Antibody variants against a MerR family regulator

The surface this antibody Fv covers runs from the target's N-terminal loop, across several helices, to a stretch of strand and loop rich in acidic residues. The target is a MerR family transcriptional regulator from Corynebacterium durum, or possibly one domain of it. All structures and outcomes here are computed predictions, untested by experiment.

Here is the target: MDNQELLIGQLASATGVSVRSLRHYEKCGLITSTRMSNGYRCFSPTTINTVTRITMLLDAGFSLRAAAIILPCFELDDEGSVRVGMCPDVAREVRASLRDISRQAKKLKARREAIIKLAESGVGESLD

And here is the starting antibody: VH: QVQLVQSGAEVKKPGSSVKVSCKASGGTISKYFVSWVRQAPGQGLEYLGEVNAIYDYTNYNKKFKGRVTITADKSTSTAYMELSSLRSEDTAVYYCARTGSPHLPYITPFAYWGQGTMVTVSS VL: DVVMTQSPLSLPVTLGQPASISCRSSQSLVDQFGNLVLNWFQQRPGQSPRRLIYKGSSRASGVPDRFSGSGSGTDFTLKISRVEAEDVGVYYCMQSMHFPLTFGQGTKLEIK

A model of the two together, with the target as the first chain:
């Protein structure tokens, strides 16, 4: 290979993701390496795109398994906004995640309100 | 809209160095890749390398490795390209360019370009 | 390095007529998701380059719909359906799949 492919340490630097996580992503089939003549793993620069997509999905609260389903359906408009193409598997996964997150949000809101009411009845002050 | 504004034209002697700046206004460079490209008079475009300031990441075209250094200053939203051991064949317009998305840098490369900086190397 | 070969290098076109520019890469530009990692830039006389097409066929913001990109694997085409006076300049393809990023030689488009 005469291209300047990325070593795993360079990929880690370019994405801010640990080498350990990158090896895990490779083991799960989310990123793909090739071997250089010296035996080291190397990655196409486009692997940076894949890793940043994974990070974005994990930060949104998706599991790595859900991220793997959504990854192939990422789209980007000219202005840099990211969209997900809604094929049947992706749509199902997104809807399930939204329902779960909405459910958790309602629980957290109720918990917050309960704590506020408890504190206000005890001291006569709003915590807000 | 992001604008990339580069430092002014420079005339240099062979063997010296040049440092060109590229400042973002109306946006930031810190989470994006910034690349440097040059164009010799009457010639095509040639890629030098790139930087991402948040991750302290650089990568250089091996043709220029050892002579080019690309850096970024997050606090001023400014990227820099320094080329050392200048030769007459380094005479060119040097452009900076930023990606359109921090998430897909190689799918959306070079969305915004600086105005270019002429560097003339003459004895 | 990936070699990008454009043809023709000089393209005189009658105003209002279509134009077509070919770009060939020495290596495949298809990523793991099937995206074409190929870009087109326009450089008008005396100006910085401007992105026209990314991802093989996606028009950048503000680019007129008379510009279209297509291709497969190693062979790519930029088409202008009706050339206008403002389209005069040099057109470059660029691959962003393999490092270092590389450009074609450029195609100079002129009005006859």
């Amino acid at each position: 290979m005469d291209n300047q492919e990325l070593l795993i340490g360079q990929l880690a630097s370019a994405t801010g993701v640990s080498v350990r996580s990158l090896r895990h992503y490779e083991k799960c089939g989310l990123i793909t390496s090739t071997r250089m003549s010296n035996g080291y793993r190397c990655f196409s620069p486009t692997t940076i795109n894949t890793v940043t997509r994974i990070t974005m999905l994990l930060d949104a609260g998706f599991s790595l398994r859900a991220a793997a389903i959504i990854l192939p359906c990422f789209e980007l408009d000219d202005e840099g906004s990211v969209r997900v193409g809604m094929c049947p598997d992706v749509a199902r996964e997104v809807r399930a995640s939204l329902r779960d997150i909405s459910r958790q949000a309602k629980k957290l809101k109720a918990r917050r309100e309960a704590i506020i009411k408890l504190a206000e009845s005890g001291v006569g002050e709003s915590l807000d | 809209q992001v604008q990339l504004v580069q430092s002014g034209a420079e005339v240099k002697k062979p063997g010296s160095s040049v440092k060109v700046s590229c400042k973002a206004s109306g946006g930031t460079i810190s989470k994006y890749f910034v690349s440097w490209v040059r164009q010799a008079p009457g010639q095509g475009l040639e890629y030098l390398g790139e930087v991402n300031a948040i991750y302290d990441y650089t990568n250089y075209n091996k043709k220029f490795k050892g002579r080019v250094t690309i850096t970024a200053d997050k606090s001023t939203s400014t990227a820099y390209m320094e080329l050392s051991s200048l030769r007459s064949e380094d005479t060119a317009v040097y452009y900076c360019a930023r990606t359109g998305s921090p998430h897909l840098p190689y799918i959306t490369p070079f969305a915004y370009w600086g105005q270019g900086t002429m560097v003339t190397v003459s004895s | 390095d990936v070699v990008m070969t454009q043809s023709p290098l000089s393209l005189p076109v009658t105003l209002g007529q279509p134009a077509s520019i070919s770009c060939r890469s020495s290596q495949s530009l298809v990523d793991q998701f099937g995206n074409l990692v190929l870009n087109w830039f326009q450089q008008r006389p005396g100006q910085s380059p401007r992105r026209l097409i990314y991802k093989g066929s996606s028009r950048a913001s503000g680019v007129p719909d008379r510009f279209s990109g297509s291709g497969s694997g190693t062979d790519f085409t930029l088409k202008i359906s009706r050339v206008e006076a403002e389209d005069v300049g040099v057109y470059y393809c660029m691959q962003s799949m393999h490092f270092p990023l590389t450009f074609g030689q450029g195609t100079k488009l002129e009005i006859k």

Heavy-chain residues carry H:, light-chain residues L:, and target residues no prefix. Numbering runs sequentially along each chain. Each step modifies the reference, meaning the best design so far, and is compared with it.

1. Judged against the reference, leucine in place of L:His98 confers greatly diminished predicted binding. In CDR-L3, the histidine lies against Asn3 and hydrogen-bonds to it. The variant cannot be placed reliably on the target. Leucine's side chain cannot form that bond, which may explain the loss, and histidine stays.

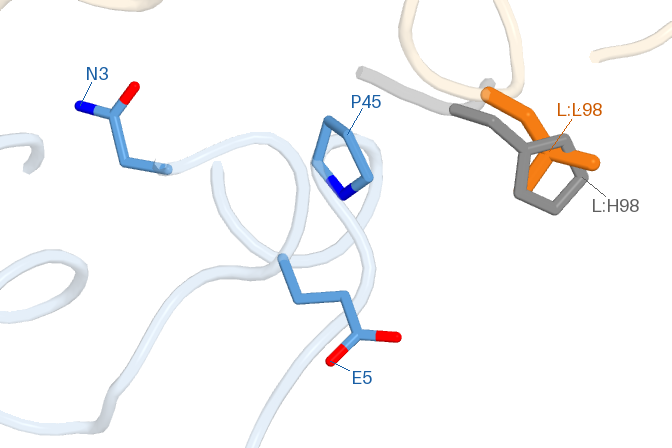
Leucine (orange) in place of L:His98 (gray), with target residues Asn3, Glu5 and Pro45 in blue. Only one of the repeated predictions is pictured each time, with dashes for its possible hydrogen bonds; the text follows the consensus of the predictions, so the two can differ.

2. With tyrosine in place of L:Arg59, the complex shows essentially unchanged predicted binding. Neither side chain makes a lasting contact from this CDR-L2 position, so there is probably little to gain or lose. Arginine remains.

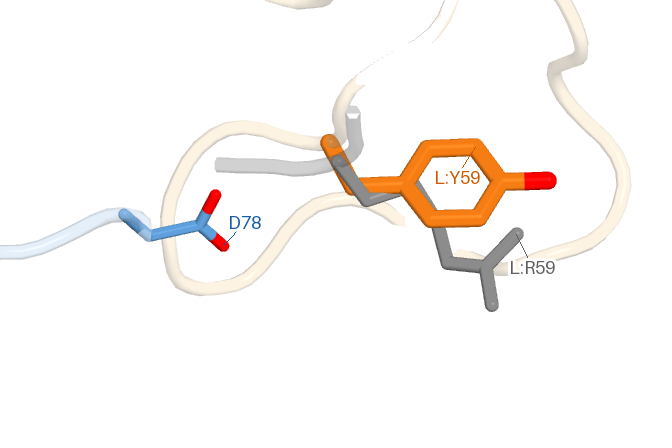
Tyrosine in place of L:Arg59, with the target's Asp78.

3. Consider serine in place of H:Ile107, which is predicted to improve binding. In CDR-H3, isoleucine only grazes Asn49, whereas serine hydrogen-bonds to it. A small hydroxyl side chain seems a better partner for this amide than a branched hydrocarbon. The variant becomes the reference.

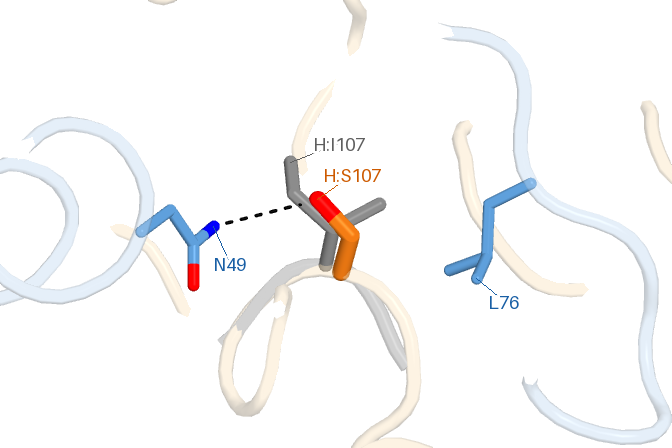
Serine in place of H:Ile107, with the target's Asn49 and Leu76.

4. Against the new reference, threonine in place of L:Tyr54 confers little change in modelled binding. This framework tyrosine rests on Asp78 and bonds to its backbone, while threonine holds no stable contact. Elsewhere, H:His103 meets Leu76 as H:Thr108 leaves it, and L:Asp1 comes away from Met1. The tyrosine's contacts appear dispensable here, but the reference stands.

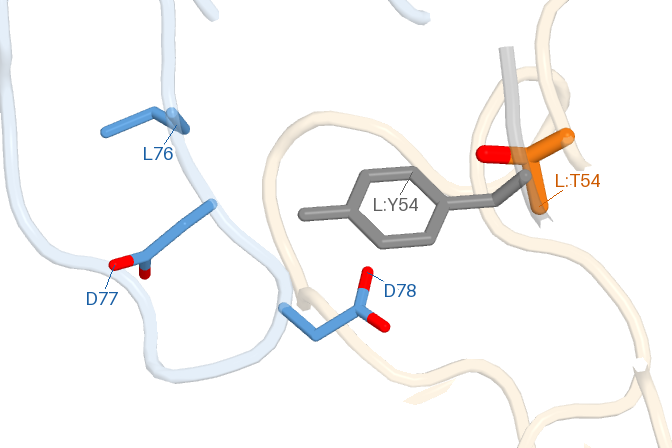
Threonine in place of L:Tyr54, with the target's Leu76, Asp77 and Asp78.

5. Following two substitutions, asparagine in place of H:Tyr55 and tyrosine in place of L:Phe99, the complex shows impaired predicted binding. H:Tyr55 covers Ala14, Thr15 and Gly16, and asparagine trades that cover for a hydrogen bond to the Ser13 backbone. L:Tyr99 still touches Gln4 and Pro45 and adds Leu6, but loses the backbone-to-backbone bond with Gln4. H:Phe33 and H:Pro105 also leave Ile48, and H:His103 loses its bond to Thr52. We cannot divide the blame, and neither substitution is kept.

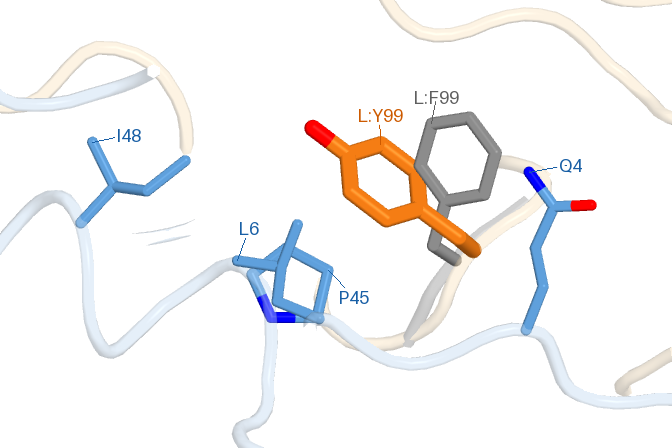
Tyrosine in place of L:Phe99, with the target's Gln4, Leu6, Pro45 and Ile48.

6. Consider alanine in place of H:Asn59, which is predicted to worsen binding sharply. This CDR-H2 asparagine only brushes Gln4, Leu6 and Gln10, yet with alanine no dependable binding arrangement emerges. The contacts do not explain so large an effect; perhaps asparagine supports the loop's shape. It stays.

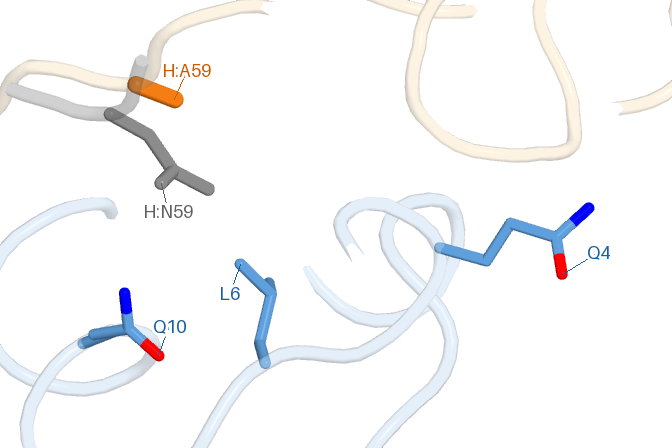
Alanine in place of H:Asn59, with the target's Gln4, Leu6 and Gln10.

7. Judged against the reference, glycine in place of H:Tyr106 confers much weaker computed binding. The tyrosine sits against Pro45 and Ile48, and its backbone bonds to Asn49. Where the variant sits is uncertain. Glycine removes the ring and probably loosens CDR-H3, and either could matter. Tyrosine is retained.

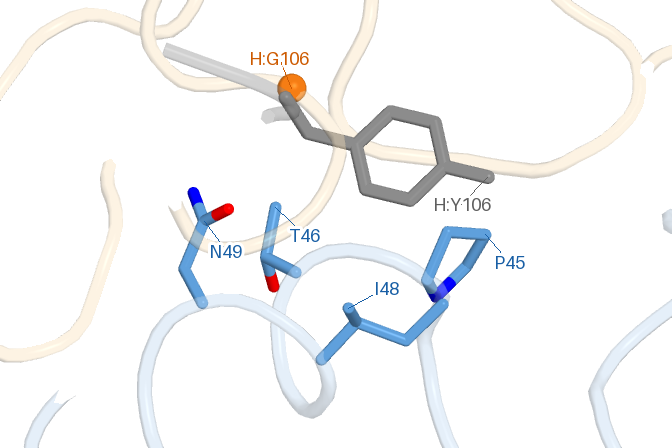
Glycine in place of H:Tyr106, laid onto the reference's pose, with the target's Pro45, Thr46, Ile48 and Asn49.

8. With isoleucine in place of H:Asn52, the complex shows improved predicted binding. Asparagine has no persistent contact, and isoleucine only just reaches Ala14. However, H:Tyr55 gains a hydrogen bond to the Thr15 backbone, and H:Tyr106 settles against Thr46. The benefit may therefore be indirect, with isoleucine helping to position its neighbours in CDR-H2. This becomes the reference.

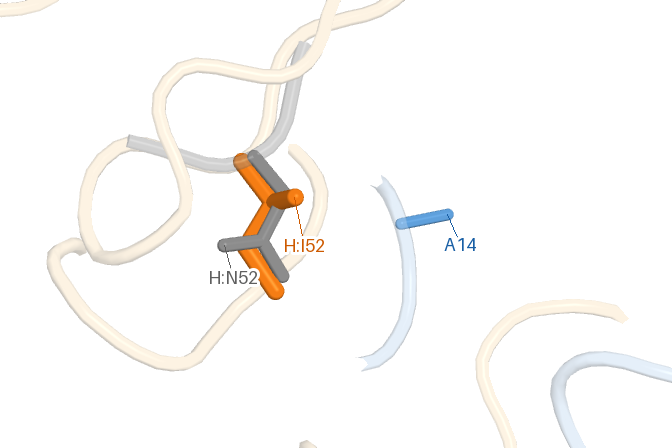
Isoleucine in place of H:Asn52, with the target's Ala14.

9. Now take leucine in place of H:Tyr55, which is expected to worsen binding greatly. Leucine still touches Thr15 but gives up Ala14, Gly16 and the hydrogen bond, while H:Tyr106 loses Thr46. Hydrophobicity alone seems a poor substitute for a broad ring tipped with a hydroxyl. Tyrosine stays.

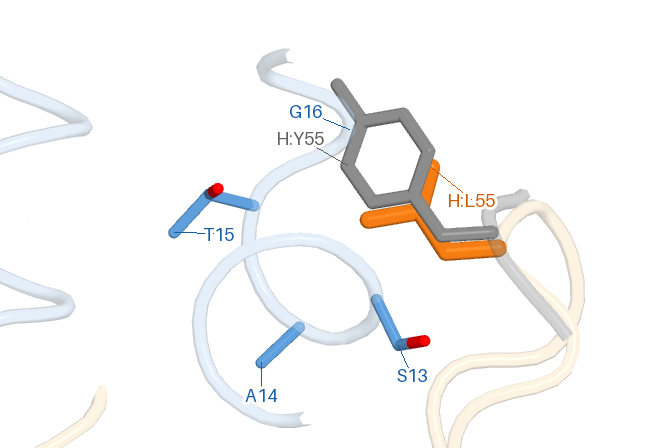
Leucine in place of H:Tyr55, with the target's Ser13, Ala14, Thr15 and Gly16.

10. Compared with the reference, tyrosine in place of L:Phe33 together with leucine in place of L:Val37 confers no appreciable change in predicted binding. In CDR-L1, the ring keeps Leu71 and Pro72 while exchanging Thr50 for Arg53, and leucine meets Thr46 just as valine does. These conservative substitutions seem to preserve similar packing, and neither is carried forward.

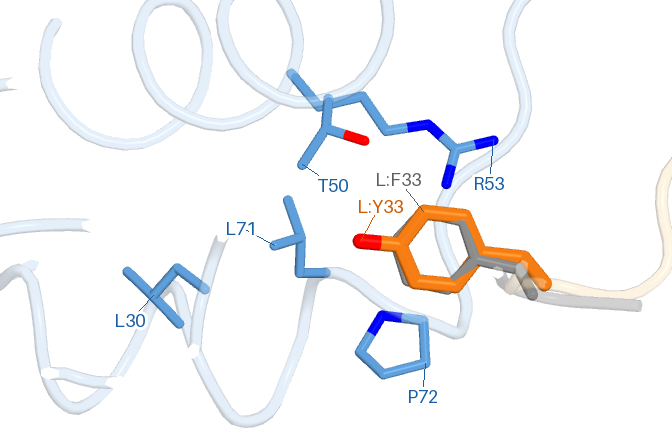
Tyrosine in place of L:Phe33, with the target's Leu30, Thr50, Arg53, Leu71 and Pro72.

11. With phenylalanine in place of H:Tyr57, the complex shows impaired modelled binding. Both rings lie against Ser13 and Ala14, and phenylalanine even adds Gln10, so the contacts do not account for the decline. The hydroxyl may suit a partly exposed, polar setting. The reference keeps tyrosine.

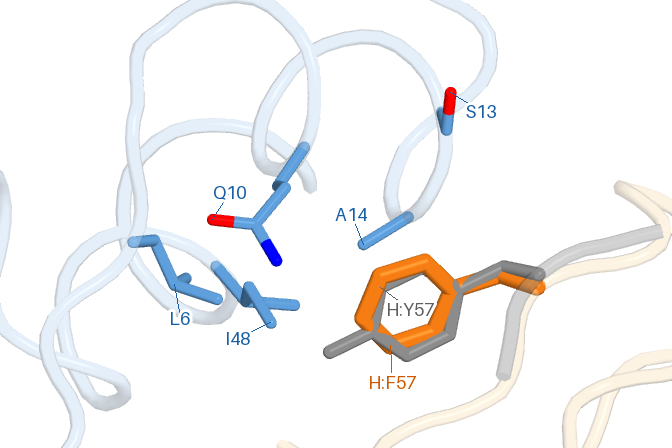
Phenylalanine in place of H:Tyr57, with the target's Leu6, Gln10, Ser13, Ala14 and Ile48.

12. Consider serine in place of H:Tyr55, which is predicted to worsen binding. Serine bonds to the Ser13 backbone, and the backbone of H:Tyr57 gains a bond to Ser13 too. But the cover over Ala14 to Gly16 goes, along with the Thr15 bond and the contact between H:Tyr106 and Thr46. The new bonds may compensate in part, which would fit a milder loss than with leucine. The reference is unchanged.

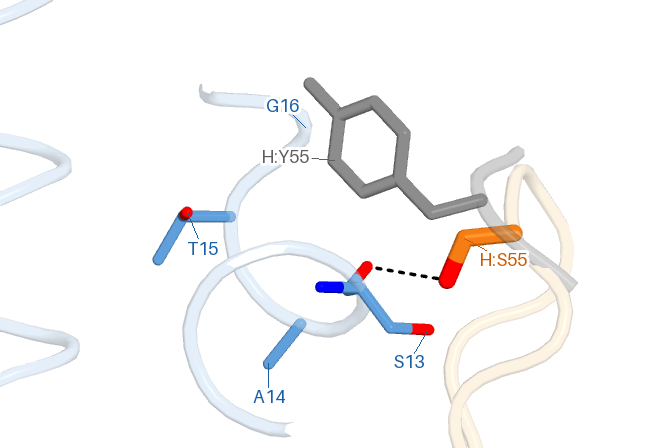
Serine in place of H:Tyr55, with the target's Ser13, Ala14, Thr15 and Gly16.

13. Judged against the reference, asparagine in place of H:Pro105 with histidine in place of H:Tyr106 confers greatly diminished predicted binding. Proline rests on Ile48, while tyrosine spans Pro45, Thr46 and Ile48 and bonds through its backbone to Asn49. The variant has no trustworthy placement. A more polar, more flexible pair may fit this patch poorly, though we cannot separate the two effects. Both are dropped.

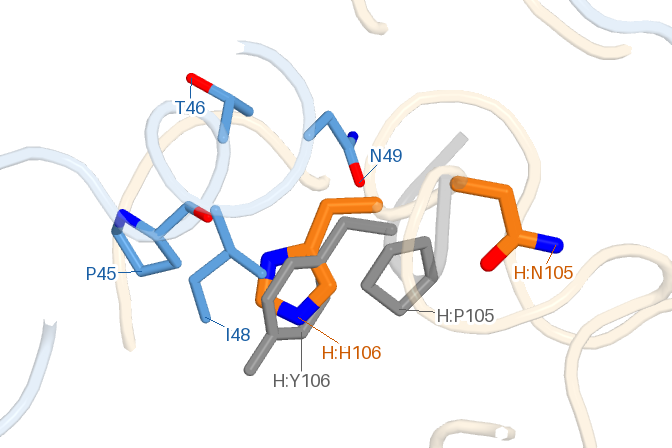
Asparagine in place of H:Pro105 and histidine in place of H:Tyr106, with the target's Pro45, Thr46, Ile48 and Asn49.

14. With asparagine in place of H:Tyr55 and phenylalanine in place of H:His103, the complex shows impaired computed binding. Asparagine again exchanges tyrosine's contacts for a bond to the Ser13 backbone. Phenylalanine keeps histidine's contact with Met56, adds Leu76 and bonds through its backbone to Thr52. The earlier single substitutions make the loss of H:Tyr55 a plausible cause, but neither change here is tested alone. Neither is kept.

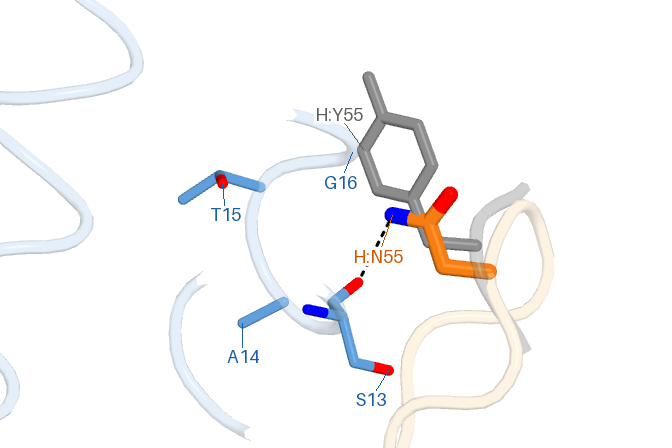
Asparagine in place of H:Tyr55, with the target's Ser13, Ala14, Thr15 and Gly16.

15. Consider isoleucine in place of H:Ser101 and lysine in place of L:Ser61, which together are predicted to improve binding. H:Ser101 only skims Leu76 and Gly80, whereas isoleucine lies against Asp78 and Gly80. At L:61, a backbone bond to Asp78 gives way to a salt bridge with Glu79. Elsewhere, L:Lys55 gains a bond to the Leu76 backbone, and L:Gln32 loses one to Thr50. Fuller packing and complementary charge may both help, but the credit belongs to the pair, and both are kept.

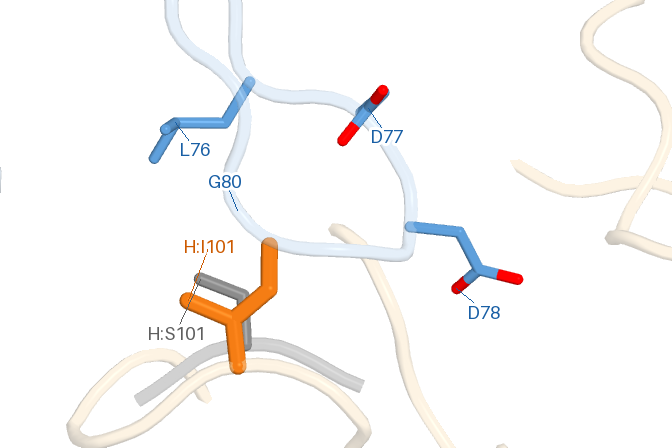
Isoleucine in place of H:Ser101, with the target's Leu76, Asp77, Asp78 and Gly80.

That gives us the best design overall: VH: QVQLVQSGAEVKKPGSSVKVSCKASGGTISKYFVSWVRQAPGQGLEYLGEVIAIYDYTNYNKKFKGRVTITADKSTSTAYMELSSLRSEDTAVYYCARTGIPHLPYSTPFAYWGQGTMVTVSS VL: DVVMTQSPLSLPVTLGQPASISCRSSQSLVDQFGNLVLNWFQQRPGQSPRRLIYKGSSRAKGVPDRFSGSGSGTDFTLKISRVEAEDVGVYYCMQSMHFPLTFGQGTKLEIK

It carries H:Ile52, H:Ile101, H:Ser107 and L:Lys61. Its predicted binding is far better than the starting antibody's, with moderate confidence in the modelled interface.

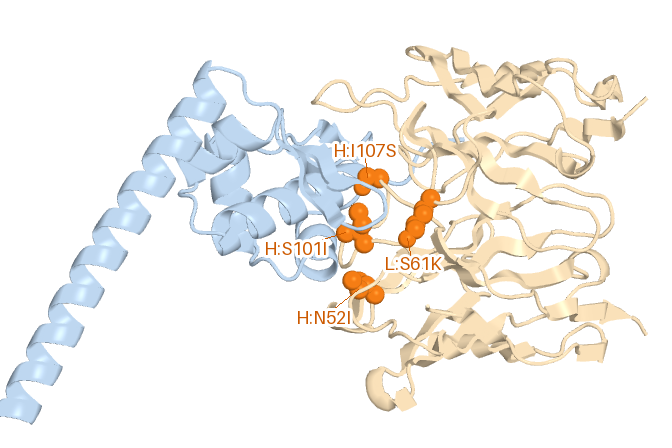
The whole final complex, with the target pale blue, the antibody pale orange and side chains that differ from the start as orange spheres.

So what does this target want from a binder? The predictions favor tyrosines at H:55 and H:57 over Ser13 to Gly16, with isoleucine at H:52 and asparagine at H:59. Along Pro45 to Asn49, they favor the rings of H:Pro105 and H:Tyr106, followed by a small hydrogen-bonding side chain at H:107. At the N-terminus, they favor L:His98 as a polar partner for Asn3, beside the backbone pairing of L:Phe99 with Gln4. Around Asp78 to Gly80, they favor hydrophobic bulk at H:101 combined with positive charge at L:61.

L:54, L:59 and the L:33 and L:37 pair tolerate the substitutions tried. The predictions argue against shrinking H:Tyr55 or H:Tyr106, removing the hydroxyl of H:Tyr57, or stripping the polar groups from L:His98 or H:Asn59, however lightly that asparagine touches the target.